Biochemist: The target is an outer membrane protein with a beta-barrel domain, from Cyclobacteriaceae.

Target sequence: MRYILILFFGLVSFGQAFSQVQVGVYHSGLSSQVGVGTNIEKKFFGEIRFLATDRLELDFGAEAIGQYNFYQSEWYNLHGGLMIGYYGDGAVGLPFGATIKPISAFQRLGILMEATPYILSDQFFLRGNIGLRMRLGGD

Starting nanobody: EVQLVESGGGLVQTGGSLRLSCTASGSLSRLYKMGWYRQVPGTQYELVAGITNSGVTNYEDSVKGRFTISRDNAKNTLYLQMNSLKPEDTGMYYCAGRPDIDSPASWGQGTQVTVSS

Predicted starting complex, target first:
Amino acid sequence: MRYILILFFGLVSFGQAFSQVQVGVYHSGLSSQVGVGTNIEKKFFGEIRFLATDRLELDFGAEAIGQYNFYQSEWYNLHGGLMIGYYGDGAVGLPFGATIKPISAFQRLGILMEATPYILSDQFFLRGNIGLRMRLGGD
Amino acid sequence: EVQLVESGGGLVQTGGSLRLSCTASGSLSRLYKMGWYRQVPGTQYELVAGITNSGVTNYEDSVKGRFTISRDNAKNTLYLQMNSLKPEDTGMYYCAGRPDIDSPASWGQGTQVTVSS
């Protein structure tokens, strides 16, 4: 049963990743981020994000994120998921957020508002993200 | 909030050695990444060496093989062993560390390293 479910999710996500791509730029606290991912209008979607800190002590990180849209409408989606990050040490988090689609004629553009509780070096942190994301490719 | 204090700087001849120390007011394990930075006045800060809580190190190319970063958890101290010093290593050396990628770093006051020819 478990292997069939894993295979099913893999095949669905893989097929949808090839149909449409999204890109995003985000900001939180002292970091800026760029992301590339799958179609955010699918029930399940994924994203890889690269993070950079401020210029005085430049630091970099990467995150792999899988998300589930538990509510979707014309104006916004609500999503939650899992984040695995690496900033020199490993991190695990639970991103939860909304993608606001403020222009009904142009729903490819979204505003991300996201909160991510996460653990790094056996300590708990909470990160808030805001940014823009855009689906590339047609419907 | 973690406070960092550097020591061990000074004047040394080319080819000499120095060991810098950085003592933290709290546990070093609360800082997922620590490092030594240097600045010659009128220039930008540069990372000299870094170390993560898990022990992964990185070095600037110009100091590889000459400098060694390490930490002593029992003494709550970060070290920079500097061997085969050159005049271009002259500068103000700062200890810095941060608890996560999205938080501001804590910085020490700096310690001067001067390498004479």
């Amino acid at each position: 049963m478990r292997y069939i479910l894993i295979l099913f999710f893999g095949l669905v996500s893989f097929g949808q990743a090839f149909s449409q791509v999204q890109v995003g730029v985000y900001h939180s606290g002292l970091s800026s981020q760029v992301g590339v991912g799958t179609n955010i209008e699918k029930k399940f979607f994924g994203e890889i994000r690269f993070l950079a800190t401020d210029r005085l002590e430049l630091d970099f990180g990467a995150e792999a994120i899988g998300q589930y849209n538990f509510y979707q409408s014309e104006w916004y989606n609500l999503h939650g998921g899992l984040m695995i990050g690496y900033y020199g040490d490993g991190a695990v988090g639970l991103p939860f957020g909304a993608t606001i689609k403020p222009i009904s004629a142009f729903q490819r553009l979204g505003i991300l508002m996201e909160a991510t509780p996460y653990i790094l070096s056996d300590q708990f942190f909470l990160r808030g993200n805001i940014g823009l994301r855009m689906r590339l490719g047609g419907d | 909030e973690v406070q960092l204090v550097e020591s061990g700087g000074g004047l040394v001849q080319t080819g000499g050695s120095l060991r810098l120390s950085c003592t933290a007011s709290g546990s070093l394990s609360r800082l997922y990444k620590m490092g030594w930075y240097r600045q010659v006045p009128g220039t930008q800060y540069e990372l000299v060496a870094g170390i993560t809580n898990s022990g992964v190190t990185n070095y600037e190319d110009s100091v590889k093989g000459r400098f060694t970063i390490s930490r002593d958890n029992a003494k709550n101290t970060l070290y920079l062993q500097m061997n085969s010093l050159k005049p271009e290593d002259t500068g103000m050396y700062y200890c810095a560390g941060r608890p996560d990628i999205d938080s501001p770093a804590s910085w020490g006051q700096g310690t001067q390293v001067t390498v004479s020819s």

Structural biologist: The structures and binding effects we discuss may be plausible, but all are computed and none is measured.

Biochemist: Numbering each chain sequentially, what does Y32K in the nanobody's CDR1 do?

Structural biologist: This mutant is expected to be a stronger binder. The tyrosine lies against the target's Y87 and L120 and hydrogen-bonds to D59. Lysine gives up that bond but keeps the other two contacts, adds S121 and hydrogen-bonds to Q123. Next door, the binder's K33 gains a hydrogen bond to the backbone of target F60, while its R30 loses a backbone bond to Q123. Lysine's long stem and polar tip seem to suit this mixed surface. Y32K is carried forward.

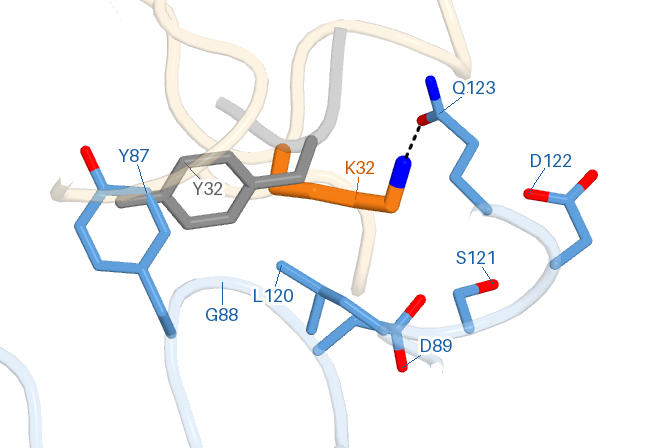
Y32K near target Y87, L120, S121 and Q123, with the old side chain gray, the new one orange and target residues blue. Dashes in these pictures mark polar contacts in a single prediction; the text goes by what most predictions agree on, which may be fewer bonds.

Biochemist: What about T52D, in CDR2?

Structural biologist: The modelled interaction gets weaker. Threonine rests against the target's G88, whereas aspartate finds no lasting partner. The binder's K33 gains a salt bridge to target E57, but the hydrogen bonds from K32 to Q123 and from K33 to F60 disappear. A short, charged side chain here may unsettle its neighbors without supplying a contact of its own.

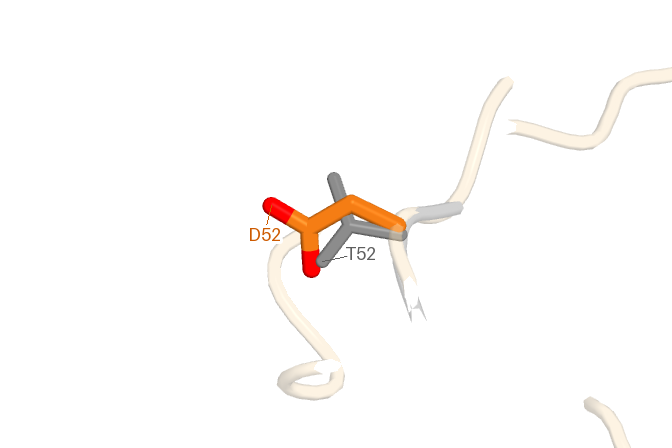
T52D, with the old binder laid onto the new pose and no target residue near enough to draw.

Biochemist: And D102I, in CDR3?

Structural biologist: That mutant is far less likely to bind, by the model. The aspartate hydrogen-bonds to the target's S28 and S31, including the S31 backbone, and forms a salt bridge with R127. Isoleucine's side chain can do none of this, which probably explains why the model cannot place the mutant reliably.

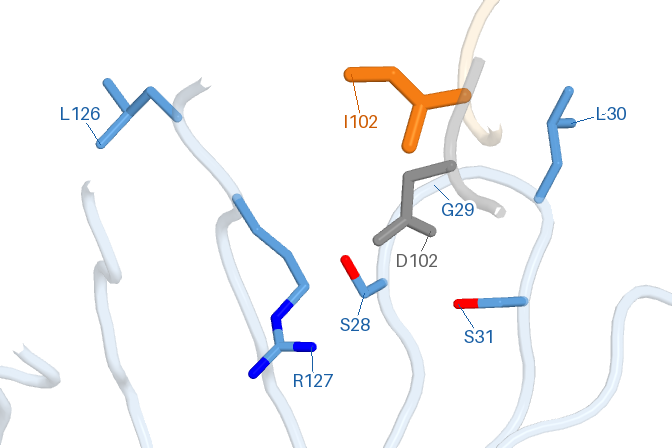
D102I beside target S28, S31 and R127.

Biochemist: How does S54A in CDR2 fare?

Structural biologist: The predicted effect is neutral. Serine hydrogen-bonds to the target's Y86, while alanine only grazes Y86 and G88. That hydrogen bond appears dispensable, though removing it gains nothing, so serine stays.

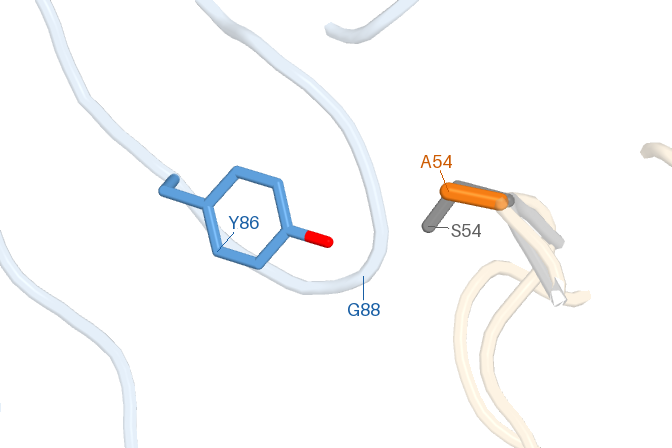
S54A beside target Y86 and G88.

Biochemist: What happens with T52F?

Structural biologist: It is far inferior by the score. The binder's threonine sits close against target G88, and with phenylalanine no trustworthy arrangement of the complex emerges. A rigid, bulky ring may not fit so near the target's backbone.

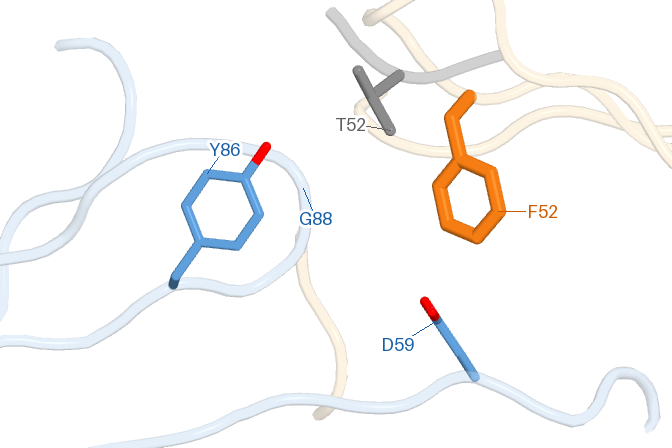
T52F with target D59, Y86 and G88.

Biochemist: Back in CDR3, what does I101S do?

Structural biologist: The modelled interaction gets much weaker. Isoleucine nestles among the target's L51, A52, F60 and Y87, a largely hydrophobic patch. Serine is small and polar, so it presumably leaves that patch unfilled, and the mutant's position on the target becomes uncertain.

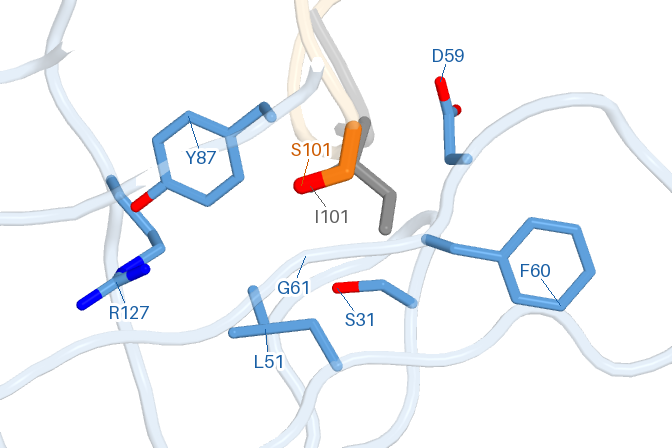
I101S among target L51, F60 and Y87.

Biochemist: And N53D, in CDR2?

Structural biologist: The predicted effect is strongly negative. The binder's asparagine hydrogen-bonds to target D89. Aspartate has almost the same shape, but it lacks the amide's hydrogen donor and would set one negative charge against another. That is a likely reason the model finds no convincing complex.

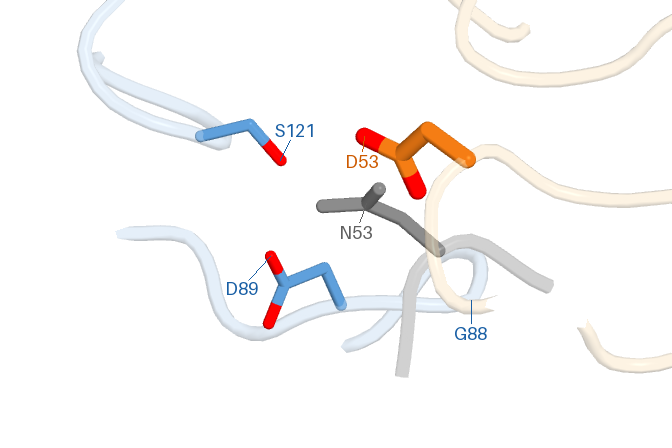
N53D near target G88, D89 and S121.

Biochemist: What about N53E, with a longer side chain?

Structural biologist: This one is expected to be a much weaker binder too, again without a dependable placement. Glutamate cannot replace asparagine's donation to target D89 either, and the extra carbon brings no rescue. Together, the two mutants suggest that negative charge is unwelcome here.

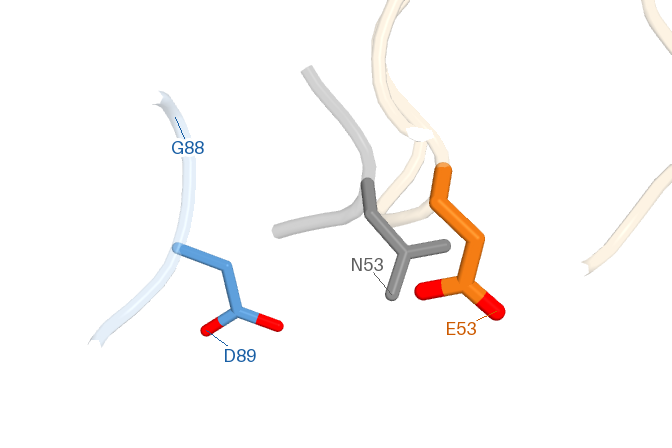
N53E near target G88 and D89.

Biochemist: How does R98S in CDR3 compare?

Structural biologist: By the model, it is much less likely to bind. Arginine stretches along the target's T53 and Y87, while the serine mutant has no well-defined binding position. Serine is probably too short to cover that surface. The lost positive charge may also matter, since target D59 is nearby, but this mutant cannot separate reach from charge.

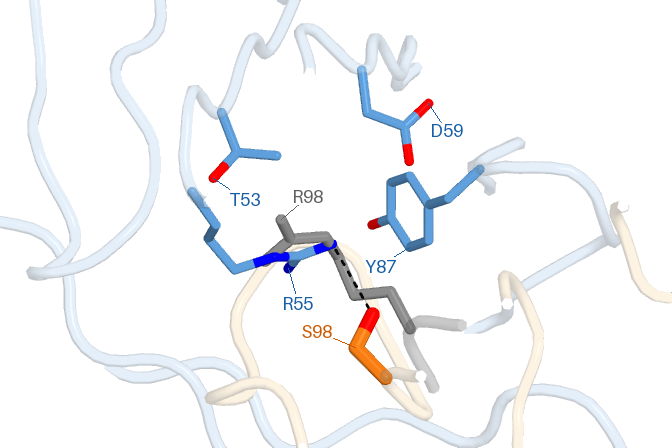
R98S with target T53, R55, D59 and Y87.

Biochemist: What comes of D100V, in the same loop?

Structural biologist: It comes out far inferior by the score. Aspartate hydrogen-bonds to the target's Y118 and touches L120 and F125. Those neighbors might seem to invite valine, yet the model cannot settle on a complex. I infer that the carboxylate matters, through the bond to Y118 and perhaps attraction to the nearby target R127.

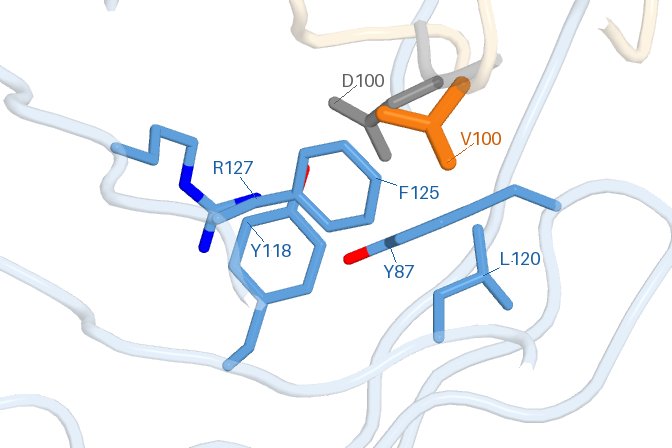
D100V among target Y118, L120, F125 and R127.

Biochemist: And D102H?

Structural biologist: The predicted effect is sharply negative, and no reliable binding geometry appears. Histidine can form hydrogen bonds, but it is bulkier than aspartate and has no negative charge to pair with target R127. Taken with D102I, this suggests that the site by target S28 and S31 wants a compact, acidic group, and that polarity alone is not enough.

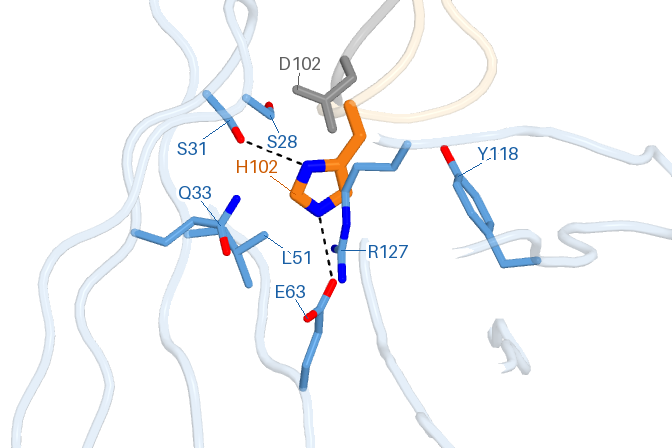
D102H near target S28, S31 and R127.

Biochemist: What does I101V do?

Structural biologist: The modelled interaction becomes far weaker. Valine still touches the target's L51 and Y87 and picks up S31 and T53, but it loses isoleucine's contacts with A52 and F60. The binder's S54 also loses its bond to target Y86, although S54A suggests that costs little. Poorer filling of the patch is the likelier cause, even if the penalty is striking for one methyl group.

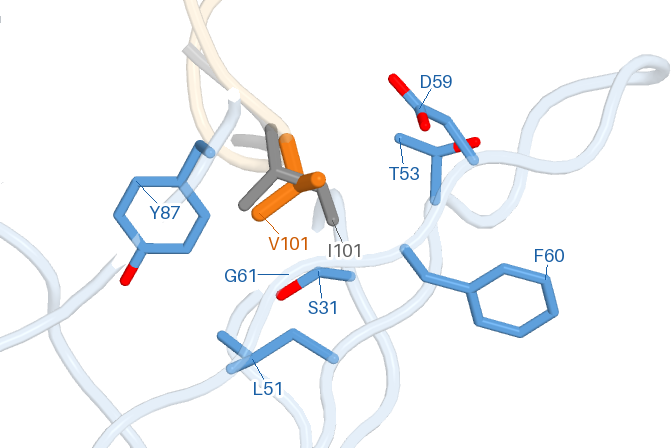
I101V among target S31, L51, T53, F60 and Y87.

Biochemist: And the larger I101F?

Structural biologist: It is expected to be a far weaker binder. The model offers no credible placement for it, so the ring may be too large or too flat for the space between target L51, A52, F60 and Y87. With serine, valine and phenylalanine all falling well short, this site seems to select for isoleucine's shape as well as its hydrophobicity.

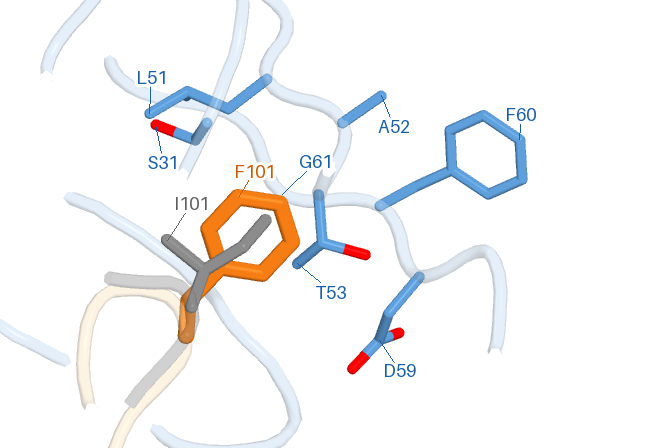
I101F among target L51, A52 and F60.

Biochemist: Over in CDR1, what about R30E?

Structural biologist: This mutant is superior by the score. Both arginine and glutamate lie against the target's Q123, so the local contact hardly changes despite the reversed charge. Elsewhere, the binder's N53 gains a backbone-to-backbone hydrogen bond with target G88. That may help, but the contacts do not really explain the gain. R30E joins Y32K in the best design so far.

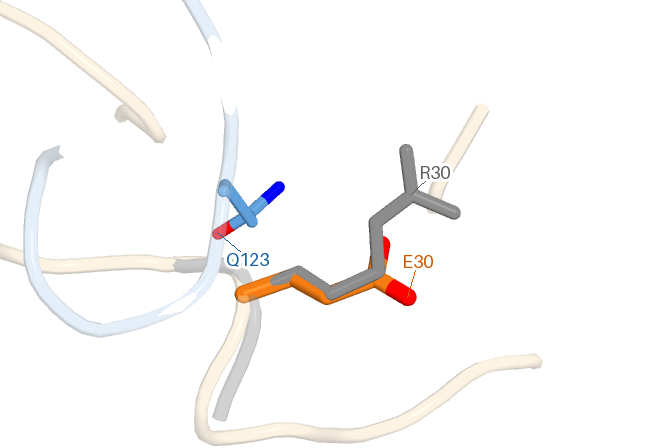
R30E beside target Q123.

Biochemist: On that background, how does T52E fare?

Structural biologist: It is more likely to bind, by the model. Glutamate keeps threonine's contact with target G88 and also reaches Y86, lying against it and forming a hydrogen bond. The binder's S54 loses a bond to the G88 backbone. Since aspartate was unfavorable, albeit before R30E, charge alone is an unlikely explanation. Glutamate probably has the reach that aspartate lacks and the flexibility that phenylalanine lacks. T52E is kept.

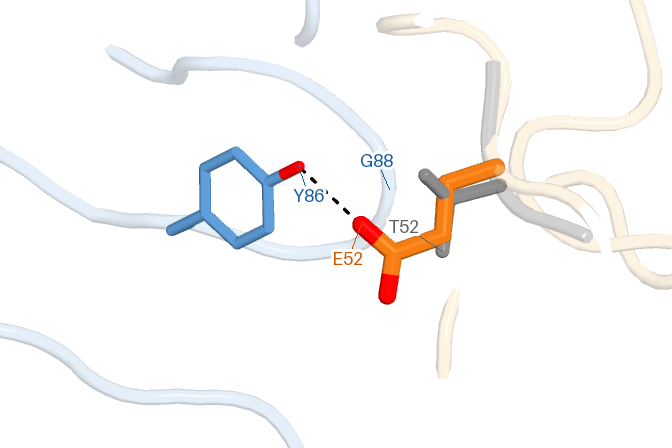
T52E beside target Y86 and G88.

Biochemist: What does S29H in CDR1 change?

Structural biologist: The modelled interaction stays about the same. Serine just brushes the target's Q123, and histidine just brushes D122. The binder's D102 gains some contact with target R127, with no evident benefit. Position 29 seems too peripheral for this swap to matter, and serine remains.

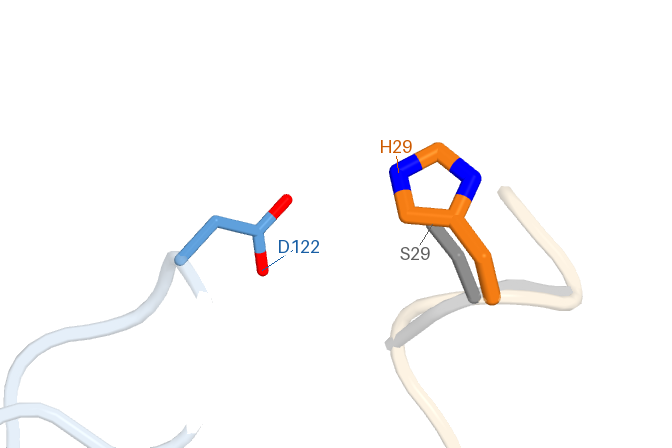
S29H near target D122.

Biochemist: And K32D?

Structural biologist: The predicted effect is negative. Aspartate still touches the target's Y87 and L120, and it hydrogen-bonds to S121 in place of lysine's bond to Q123. However, it brings a negative charge close to target D89. The binder's N53 switches its hydrogen bond from D89 to S121, and framework W107 loses contact with target L56. Repulsion from D89 plausibly outweighs the new bonds, so lysine stays.

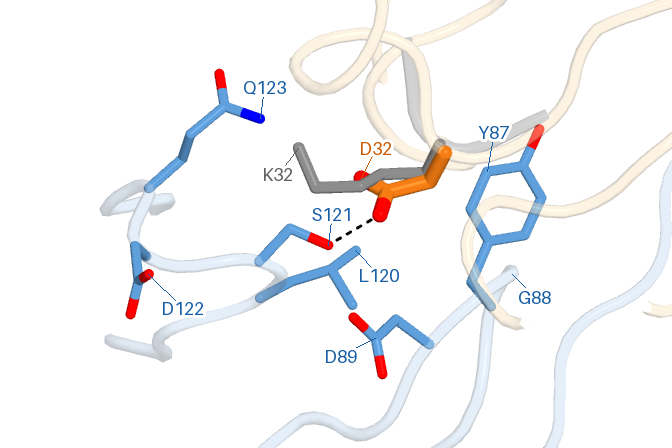
K32D among target Y87, D89, L120, S121 and Q123.

Biochemist: What about P99A, in CDR3?

Structural biologist: By the score, it is on a par with the best design so far. Proline makes only glancing contact with the target's Y87, L120 and F125, while alanine sits against F125. The proline ring appears inessential, but alanine offers no clear advantage and is not adopted.

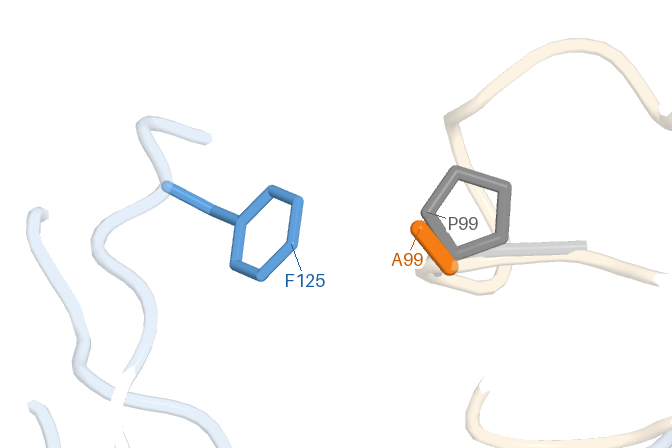
P99A beside target F125.

Biochemist: Which design is best overall, then?

Structural biologist: The one carrying R30E/Y32K/T52E. It is expected to be a much stronger binder than the starting nanobody, although the model is only moderately confident of its interface.

Its sequence is: EVQLVESGGGLVQTGGSLRLSCTASGSLSELKKMGWYRQVPGTQYELVAGIENSGVTNYEDSVKGRFTISRDNAKNTLYLQMNSLKPEDTGMYYCAGRPDIDSPASWGQGTQVTVSS

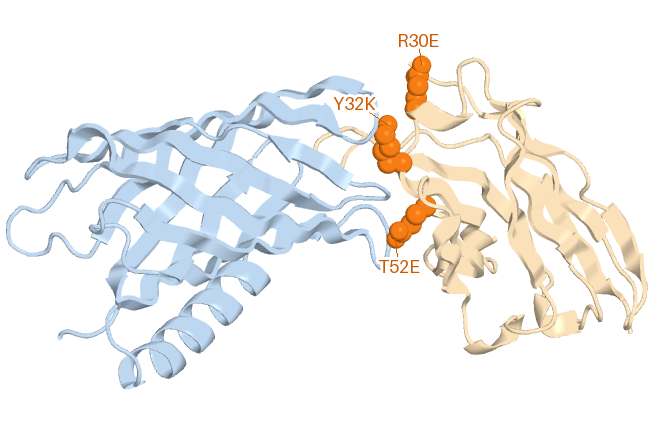
The whole final complex, with the target pale blue, the binder pale orange and side chains that differ from the start as orange spheres.

Biochemist: So what does this target want from a binder?

Structural biologist: The predictions favor preserving the core of CDR3. The binder's I101 fills the patch formed by target L51, A52, F60 and Y87. On either side, D100 hydrogen-bonds to target Y118 and D102 to S28 and S31, and in the final model both form salt bridges with R127. The binder's R98 supplies a long, positive side chain that lies against target Y87 and pairs with D59.

Around the target's stretch from Y86 to D89, the predictions favor a long, flexible acid at binder position 52 to reach Y86, a neutral hydrogen-bond donor at 53 for D89, and lysine at 32 to span Y87, L120, S121 and Q123. Glutamate is preferred to arginine at binder position 30, for unclear reasons, while 29, 54 and 99 each tolerate the one substitution tried.

They argue against acids at binder positions 32 and 53, close to target D89, and against aspartate or a bulky ring at 52. Within CDR3, they disfavor shortening R98, giving up either carboxylate at 100 and 102, or making I101 smaller or larger.